Side-chain swaps in a minibinder against an EthD family reductase

Target, an EthD family reductase from Pseudomonadota (possibly one domain of it): MFKAVVMIKRKPGMSMEEFINYYETRHAPLGASKVPNLKRYVRHFIRPYGNAVYGADAEPPYDVLTEIWFDDQADFERGMAYLTEPETAAIIGADEEMLFDKSSIRFMLMEDHETTVPLAR

Starting minibinder: QSAMYRLAAELFDYLQQRLRGLREEYRRSGSPEVEAEIRRIEELIRKVSAQIRAIAERDARAARAAQ

Co-folded model of the target and the binder:
Amino acid sequence: MFKAVVMIKRKPGMSMEEFINYYETRHAPLGASKVPNLKRYVRHFIRPYGNAVYGADAEPPYDVLTEIWFDDQADFERGMAYLTEPETAAIIGADEEMLFDKSSIRFMLMEDHETTVPLAR
Amino acid sequence: QSAMYRLAAELFDYLQQRLRGLREEYRRSGSPEVEAEIRRIEELIRKVSAQIRAIAERDARAARAAQ
């Protein structure tokens, strides 16, 4: 499978509860409906933990890490082209205004490196 | 420029880089599989190029309407 990741901050003035509710009940179903070859669509809403250890009293840089998954690289390319169809783009772009700080949106591709972890006995 | 215009432009850029790499590989290998992938990417680039123009036109219309 092929994964892309998006990191986003919520719209200024929006509570985290409002953000999760809108994303899960409005934006996520809308997005899934516009990308027919999407295989997984996962939102990881971020809660700070241990930030004081690193001297951070500041708000986290992002509120959500969203994963979108496709079967392979070719399907990712096709999926992105579905998302950029002009009518789809207009619809998605308008909905993003309701919940996202659009200047914060960062689309990323990943190079995964893994360390094998011993199984617990 | 709208976020969606930039996203389409980014996809276009990504596909152009893919195409350059595939063409270089084809010169070395002559692989029919690589040639087929080149043709697929070329078609997708043409589609995305048309999308970029259409999004830019919609953005321009929206900007004029807002005056």

The site is largely helical. The binder's first helix lies against target residues including Glu77, Met80, Thr84 and the strand residue Phe107, while its second runs from target Ala74 to Pro86 and Ala89. The binder has 67 residues, and every residue named with a higher number belongs to the target. None of these binders was made or assayed; structures and outcomes alike are computed. Each mutant is built on and compared with the incumbent, the best design so far, and its swaps are kept only if it takes that place.

The first mutant changes alanine 54 to glycine, removing a methyl group that rests on target Pro86. In the prediction, it seems to bind more strongly than the starting design, and it becomes the incumbent. Gly54 only grazes Pro86, and binder Leu7 loses contact with Leu83 and Phe107. Less bulk may let the helix settle more comfortably beside the rigid proline ring.

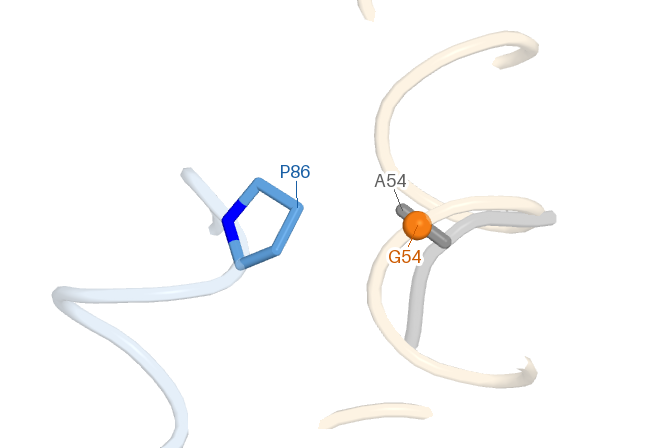
Alanine 54 to glycine beside target Pro86, with the old side chain gray, the new residue orange and the target blue. Only one of the repeated predictions is pictured each time, with dashes for its possible hydrogen bonds; the text follows the consensus of the predictions, so the two can differ.

Isoleucine 55 to leucine moves the branch in a side chain that touches target Pro86 and Ala89. When this swap enters the incumbent, predicted binding declines sharply. Leu55 keeps Pro86 but loses Ala89, suggesting that shape matters here as well as hydrophobicity.

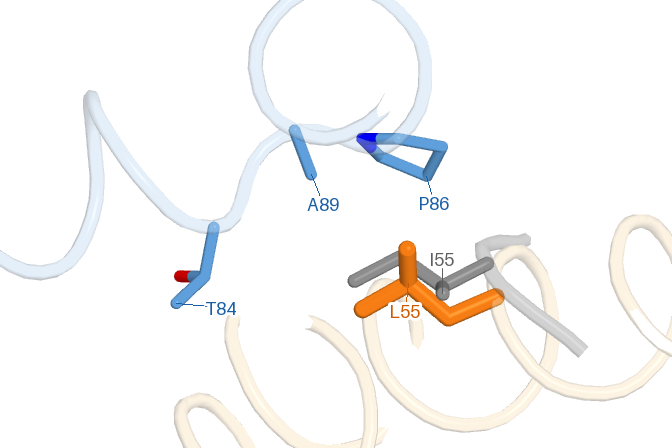
Isoleucine 55 to leucine, with target Thr84, Pro86 and Ala89.

Isoleucine 55 to arginine offers the same two target residues a long, charged side chain. The computed result is much weaker binding. Arg55 finds no lasting partner, and binder Gln51 loses its hydrogen bonds to Glu85 and the Ala81 backbone. The small nonpolar patch probably accommodates arginine poorly.

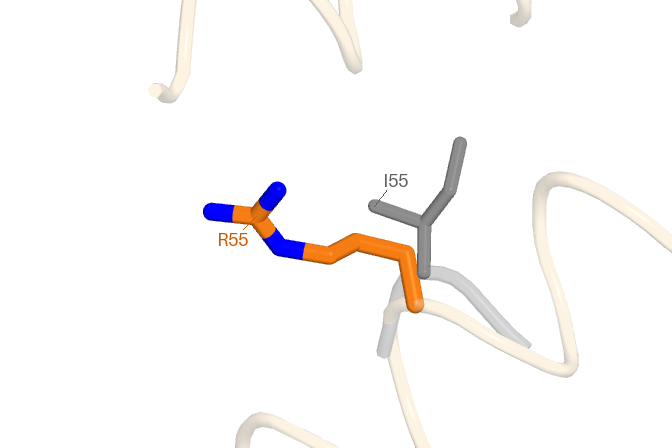
Isoleucine 55 to arginine, with the old binder laid onto the new pose and no target residue near enough to draw.

Leucine 15 to valine shortens a side chain lying against target Glu77. This mutant seems, as modelled, to bind far less strongly than the incumbent. It cannot be placed reliably on the target, so its contacts are unknown. Valine's shorter reach and lower helix propensity could both contribute.

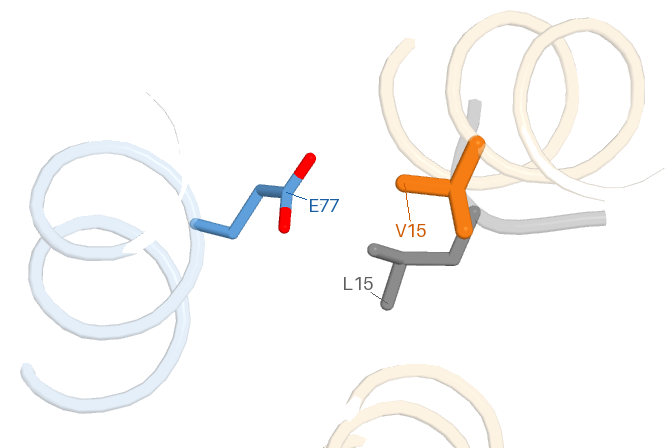
Leucine 15 to valine, overlaid on the earlier pose beside target Glu77.

Glutamate 37 to glycine comes with isoleucine 55 to glutamate. Glu37 sits near the like charge of target Glu77, while Ile55 meets Pro86 and Ala89. With both swaps introduced, predicted binding falls steeply, and no dependable pose emerges. Their effects cannot be separated, though the earlier swaps at 55 make losing isoleucine a plausible cost.

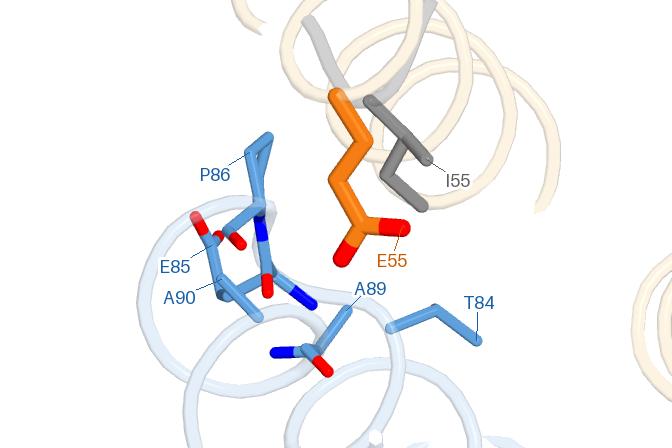
Isoleucine 55 to glutamate, overlaid on the earlier pose near target Thr84, Glu85, Pro86 and Ala89.

Glycine 54 to aspartate adds a charged side chain where the binder only skims target Pro86. The calculation gives much weaker binding. Asp54 presses on the proline, where a carboxylate may lose water without gaining a polar partner.

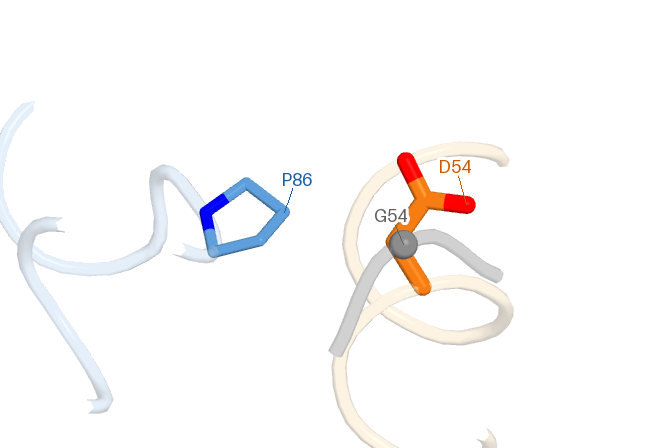
Glycine 54 to aspartate beside target Pro86.

Leucine 11 to valine trims a residue that contacts target Met80 and Ala81. The mutant is predicted to bind less strongly than the incumbent. Val11 retains only Met80, although binder Leu7 regains Phe107 and Tyr14 gains a hydrogen bond to Glu77. Leucine probably fills this nonpolar space better.

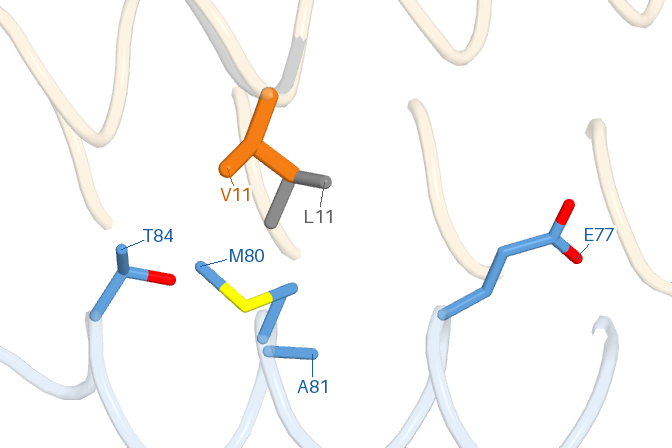
Leucine 11 to valine, with target Glu77, Met80, Ala81 and Thr84.

Leucine 11 to asparagine is paired with arginine 18 to tyrosine. Leu11 covers target Met80 and Ala81; Arg18 touches Gln73 and forms a salt bridge with Glu77. When the pair is introduced, modelled binding drops greatly, and the pose is uncertain. A polar group in a hydrophobic contact, the missing positive charge, or both could be responsible.

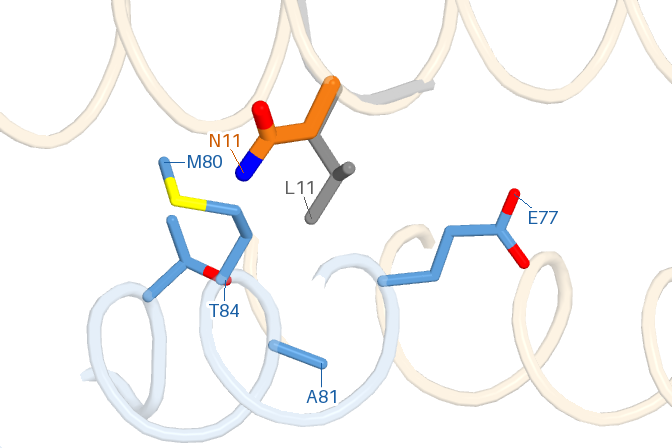
Leucine 11 to asparagine, overlaid on the earlier pose near target Glu77, Met80, Ala81 and Thr84.

Leucine 15 to asparagine puts a small amide where leucine leans on target Glu77. Computed binding is far weaker. Asn15 hardly reaches Glu77, binder Leu11 loses Ala81, and Tyr14 no longer rests on Phe76 or Glu77. Together with the valine result, this suggests that leucine's full bulk supports the neighboring packing.

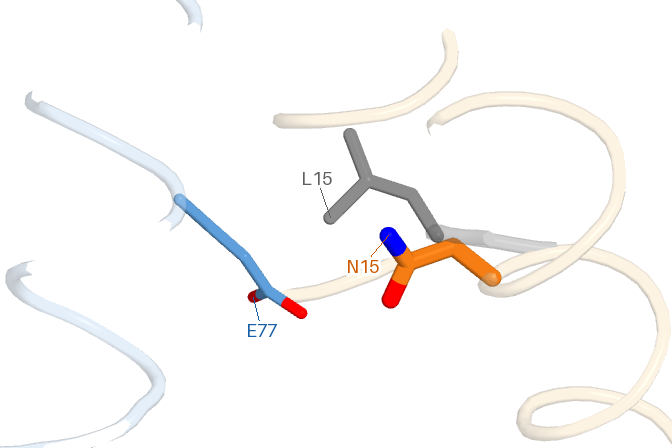
Leucine 15 to asparagine beside target Glu77.

Arginine 18 to glutamine neutralizes a residue that contacts target Gln73 and pairs with Glu77. In the model, this mutant seems to bind less strongly. Gln18 hydrogen-bonds to Gln73, and binder Leu7 and Ile55 pick up Phe107 and Thr84, respectively. These gains apparently do not repay the lost salt bridge.

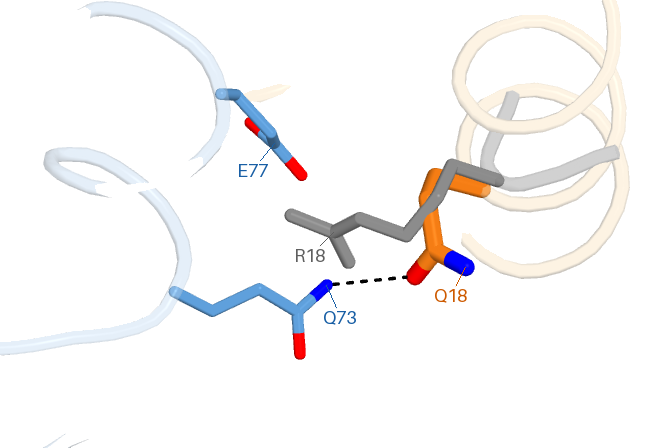
Arginine 18 to glutamine, with target Gln73 and Glu77.

Tyrosine 14 to methionine replaces a residue that hydrogen-bonds to target Gln73 and lies against Phe76, Glu77 and Leu109. With this swap, predicted binding declines. Met14 keeps Phe76 and Glu77 but loses Leu109 and the hydrogen bond. A flexible thioether seems only a partial substitute for a broad ring with a polar tip.

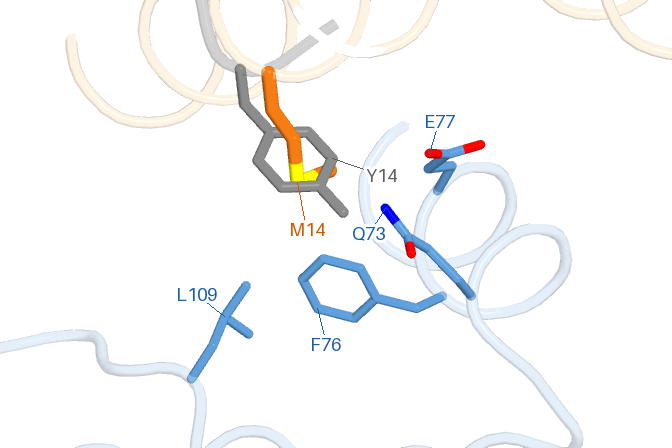
Tyrosine 14 to methionine, with target Gln73, Phe76, Glu77 and Leu109.

Glutamine 51 to asparagine shortens an amide side chain that lies along target Thr84, Glu85 and Pro86, hydrogen-bonding to the first two and to the Ala81 backbone. The computed result is tighter binding, making this mutant the incumbent. Asn51 trades the Glu85 bond for one to the Thr84 backbone and keeps the rest. Binder Lys47 now leans on Glu85, while Leu11 loses Ala81. The shorter side chain may match the backbone better and give up less freedom on binding.

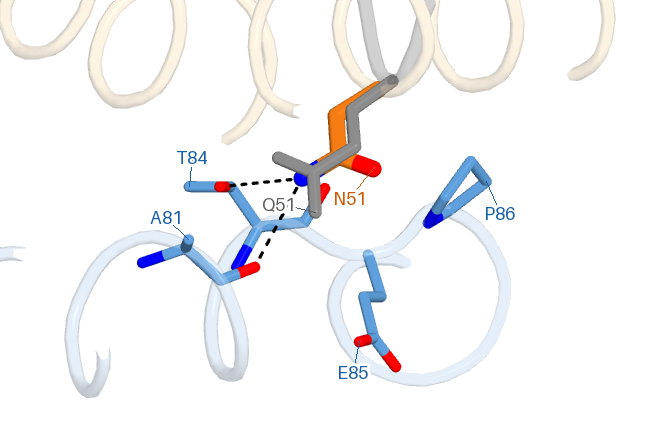
Glutamine 51 to asparagine, with target Ala81, Thr84, Glu85 and Pro86.

Alanine 3 to serine adds a hydroxyl to a residue that just brushes target Lys102. The mutant is expected to bind about as strongly as the incumbent and is not kept. Ser3 hydrogen-bonds to Glu96, binder Met4 gains Ile92, and Leu7 gains Leu83. A bond at the rim may offer little over bonds to water.

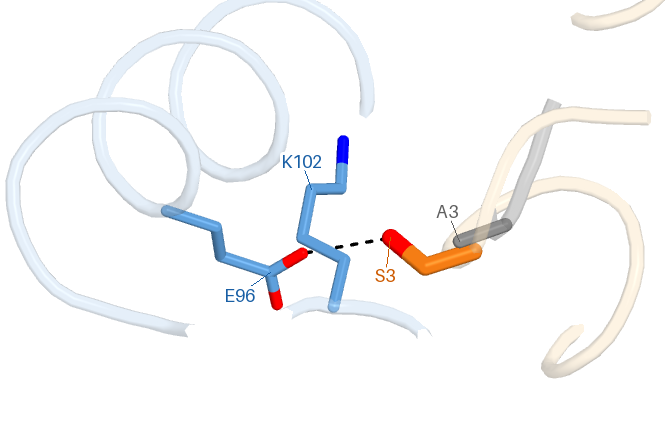
Alanine 3 to serine, with target Glu96 and Lys102.

Glutamate 10 to glutamine and glutamine 16 to arginine change two residues without consistent target contacts. When both are introduced, predicted binding improves, and this mutant becomes the incumbent. Gln10 hydrogen-bonds to the backbone of target Phe107, while Arg16 has no steady partner. Binder Arg6 also bonds to the Lys102 backbone, and Val48 meets Ala81. Unlike a carboxylate, an amide can donate a hydrogen bond, which may help at the strand, but neither swap is tried alone.

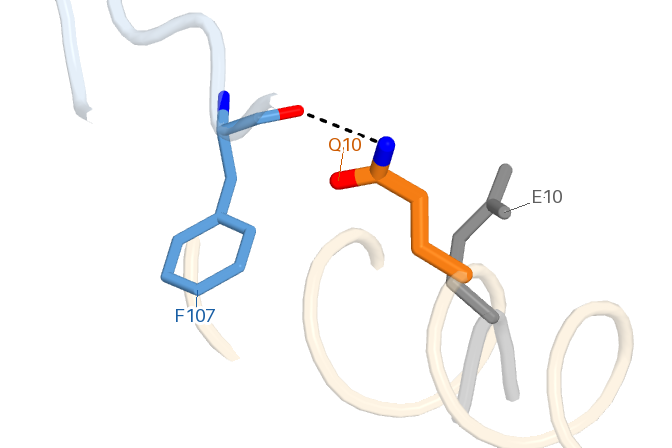
Glutamate 10 to glutamine beside target Phe107.

Leucine 7 to alanine accompanies glycine 54 to serine. Leu7 contacts target Met80, Thr84 and Phe107, whereas Gly54 scarcely meets Pro86. The calculation gives weaker binding. Ala7 loses those contacts, Ser54 rests on Pro86, and the backbone bonds made by binder Arg6 and Gln10 disappear. Lost hydrophobic packing and renewed crowding at the proline are both possible causes.

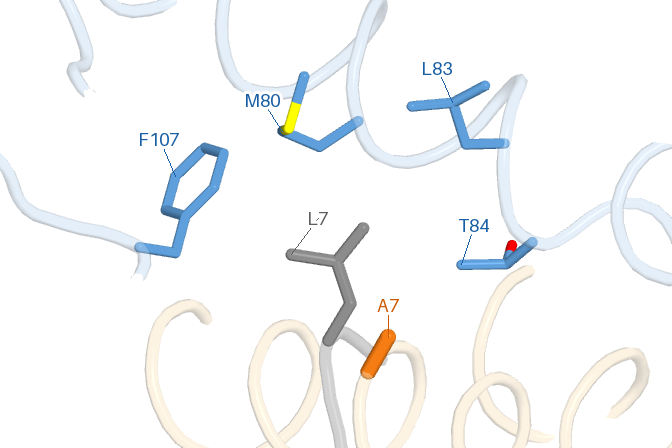
Leucine 7 to alanine, with target Met80, Leu83, Thr84 and Phe107.

Tyrosine 14 to lysine replaces a residue that now hydrogen-bonds to target Gln73 and Glu77 while covering Phe76, Glu77 and Leu109. As modelled, the mutant seems to bind less strongly. Lys14 holds no steady contact, binder Leu7 loses Met80 and Phe107, and Arg6 loses its backbone bond. A charge opposite to Glu77 apparently cannot replace the ring's fit.

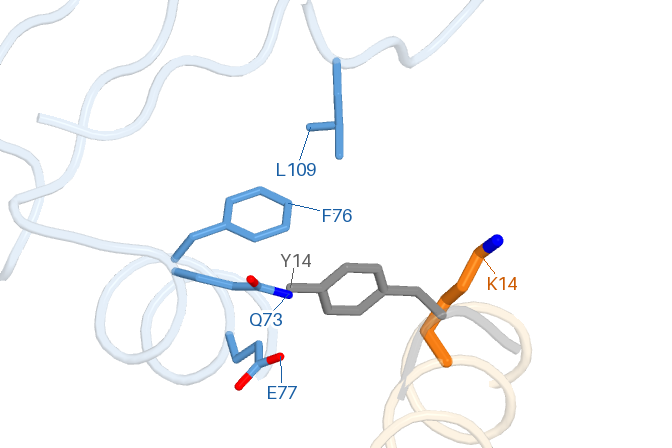
Tyrosine 14 to lysine, with target Gln73, Phe76, Glu77 and Leu109.

Arginine 40 to lysine keeps the charge of a residue that touches target Ala74 and forms a salt bridge with Glu77, close to the positive Arg78. Once the swap is made, predicted binding declines. Lys40 makes no persistent contact, so the bridge probably depends on arginine's reach and broad guanidinium group.

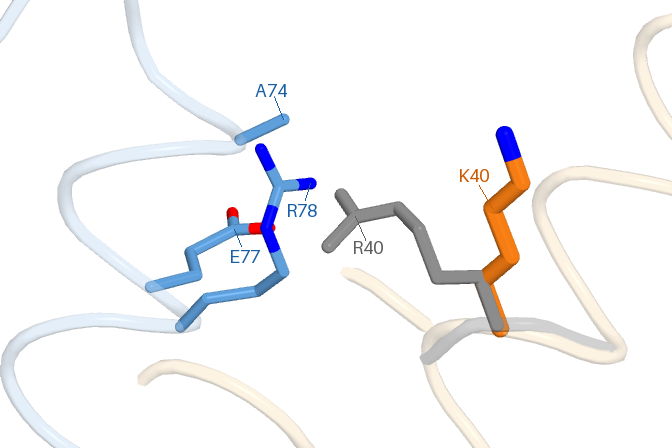
Arginine 40 to lysine, with target Ala74, Glu77 and Arg78.

Arginine 6 to leucine is combined with tyrosine 14 to glutamate. Arg6 bonds to the target's Lys102 backbone, and Tyr14 engages Gln73, Phe76, Glu77 and Leu109. Computed binding is weaker. Neither new residue holds onto the target, binder Leu7 and Gln10 lose Phe107, and Val48 loses Ala81. Replacing the ring with an acid near Glu77 is a likely cost, though the share of each swap is unknown.

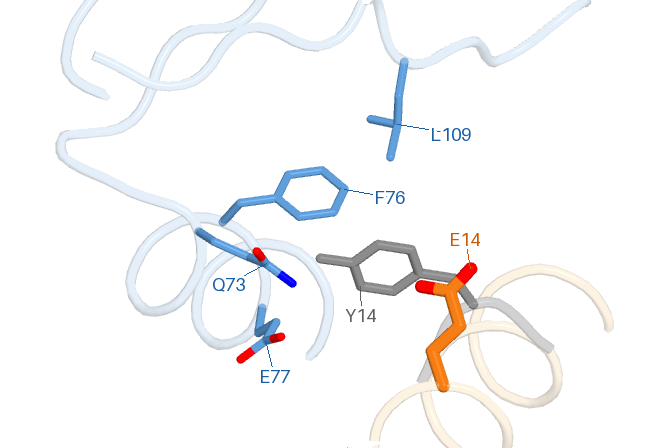
Tyrosine 14 to glutamate, with target Gln73, Phe76, Glu77 and Leu109.

Arginine 58 to isoleucine places a nonpolar side chain where arginine rests on target Pro86. The mutant is predicted to bind about as strongly as the incumbent, which stays. Ile58 keeps Pro86 and adds Ala90, suggesting that either side chain supplies enough hydrocarbon at this edge.

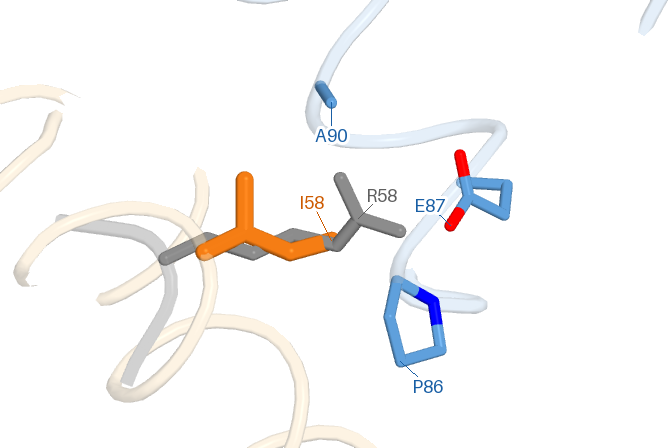
Arginine 58 to isoleucine, with target Pro86, Glu87 and Ala90.

The best design carries glutamate 10 to glutamine, glutamine 16 to arginine, glutamine 51 to asparagine and alanine 54 to glycine. Its interface is modelled with confidence, and its predicted binding is far stronger than that of the start.

Final sequence: QSAMYRLAAQLFDYLRQRLRGLREEYRRSGSPEVEAEIRRIEELIRKVSANIRGIAERDARAARAAQ

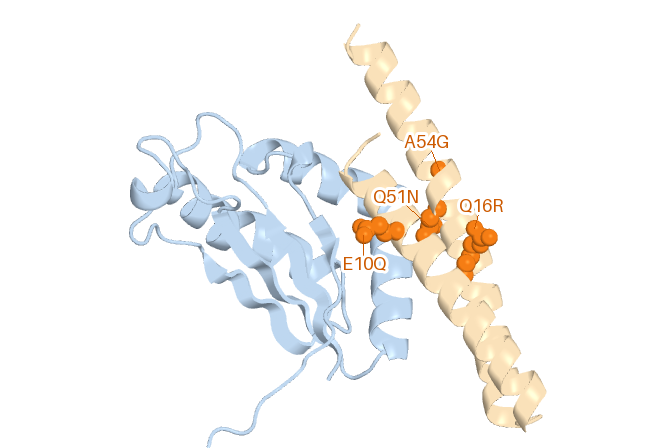
The final complex, with the target pale blue, the binder pale orange and the side chains that differ from the start as orange spheres.

On the binder's first helix, the predictions favor leucines at 11 and 15, and probably 7, over the target surface formed by Glu77, Met80 and Phe107. They favor tyrosine at 14, which combines packing with hydrogen bonds, and arginines at 18 and 40 to pair with target Glu77. Gln10 and Arg16 are favored as a pair, with Gln10 and Arg6 reaching the target backbone. On the second helix, the preference is for a short amide at 51 beside target Thr84, glycine at 54 next to Pro86, and isoleucine at 55 against Pro86 and Ala89. Binder positions 3 and 58 tolerate the swaps tried, but their extra contacts bring no clear predicted gain. The predictions disfavor shortening the interface leucines, removing the ring at 14, placing charge at 54 or 55, and even the conservative choices of leucine at 55 and lysine at 40.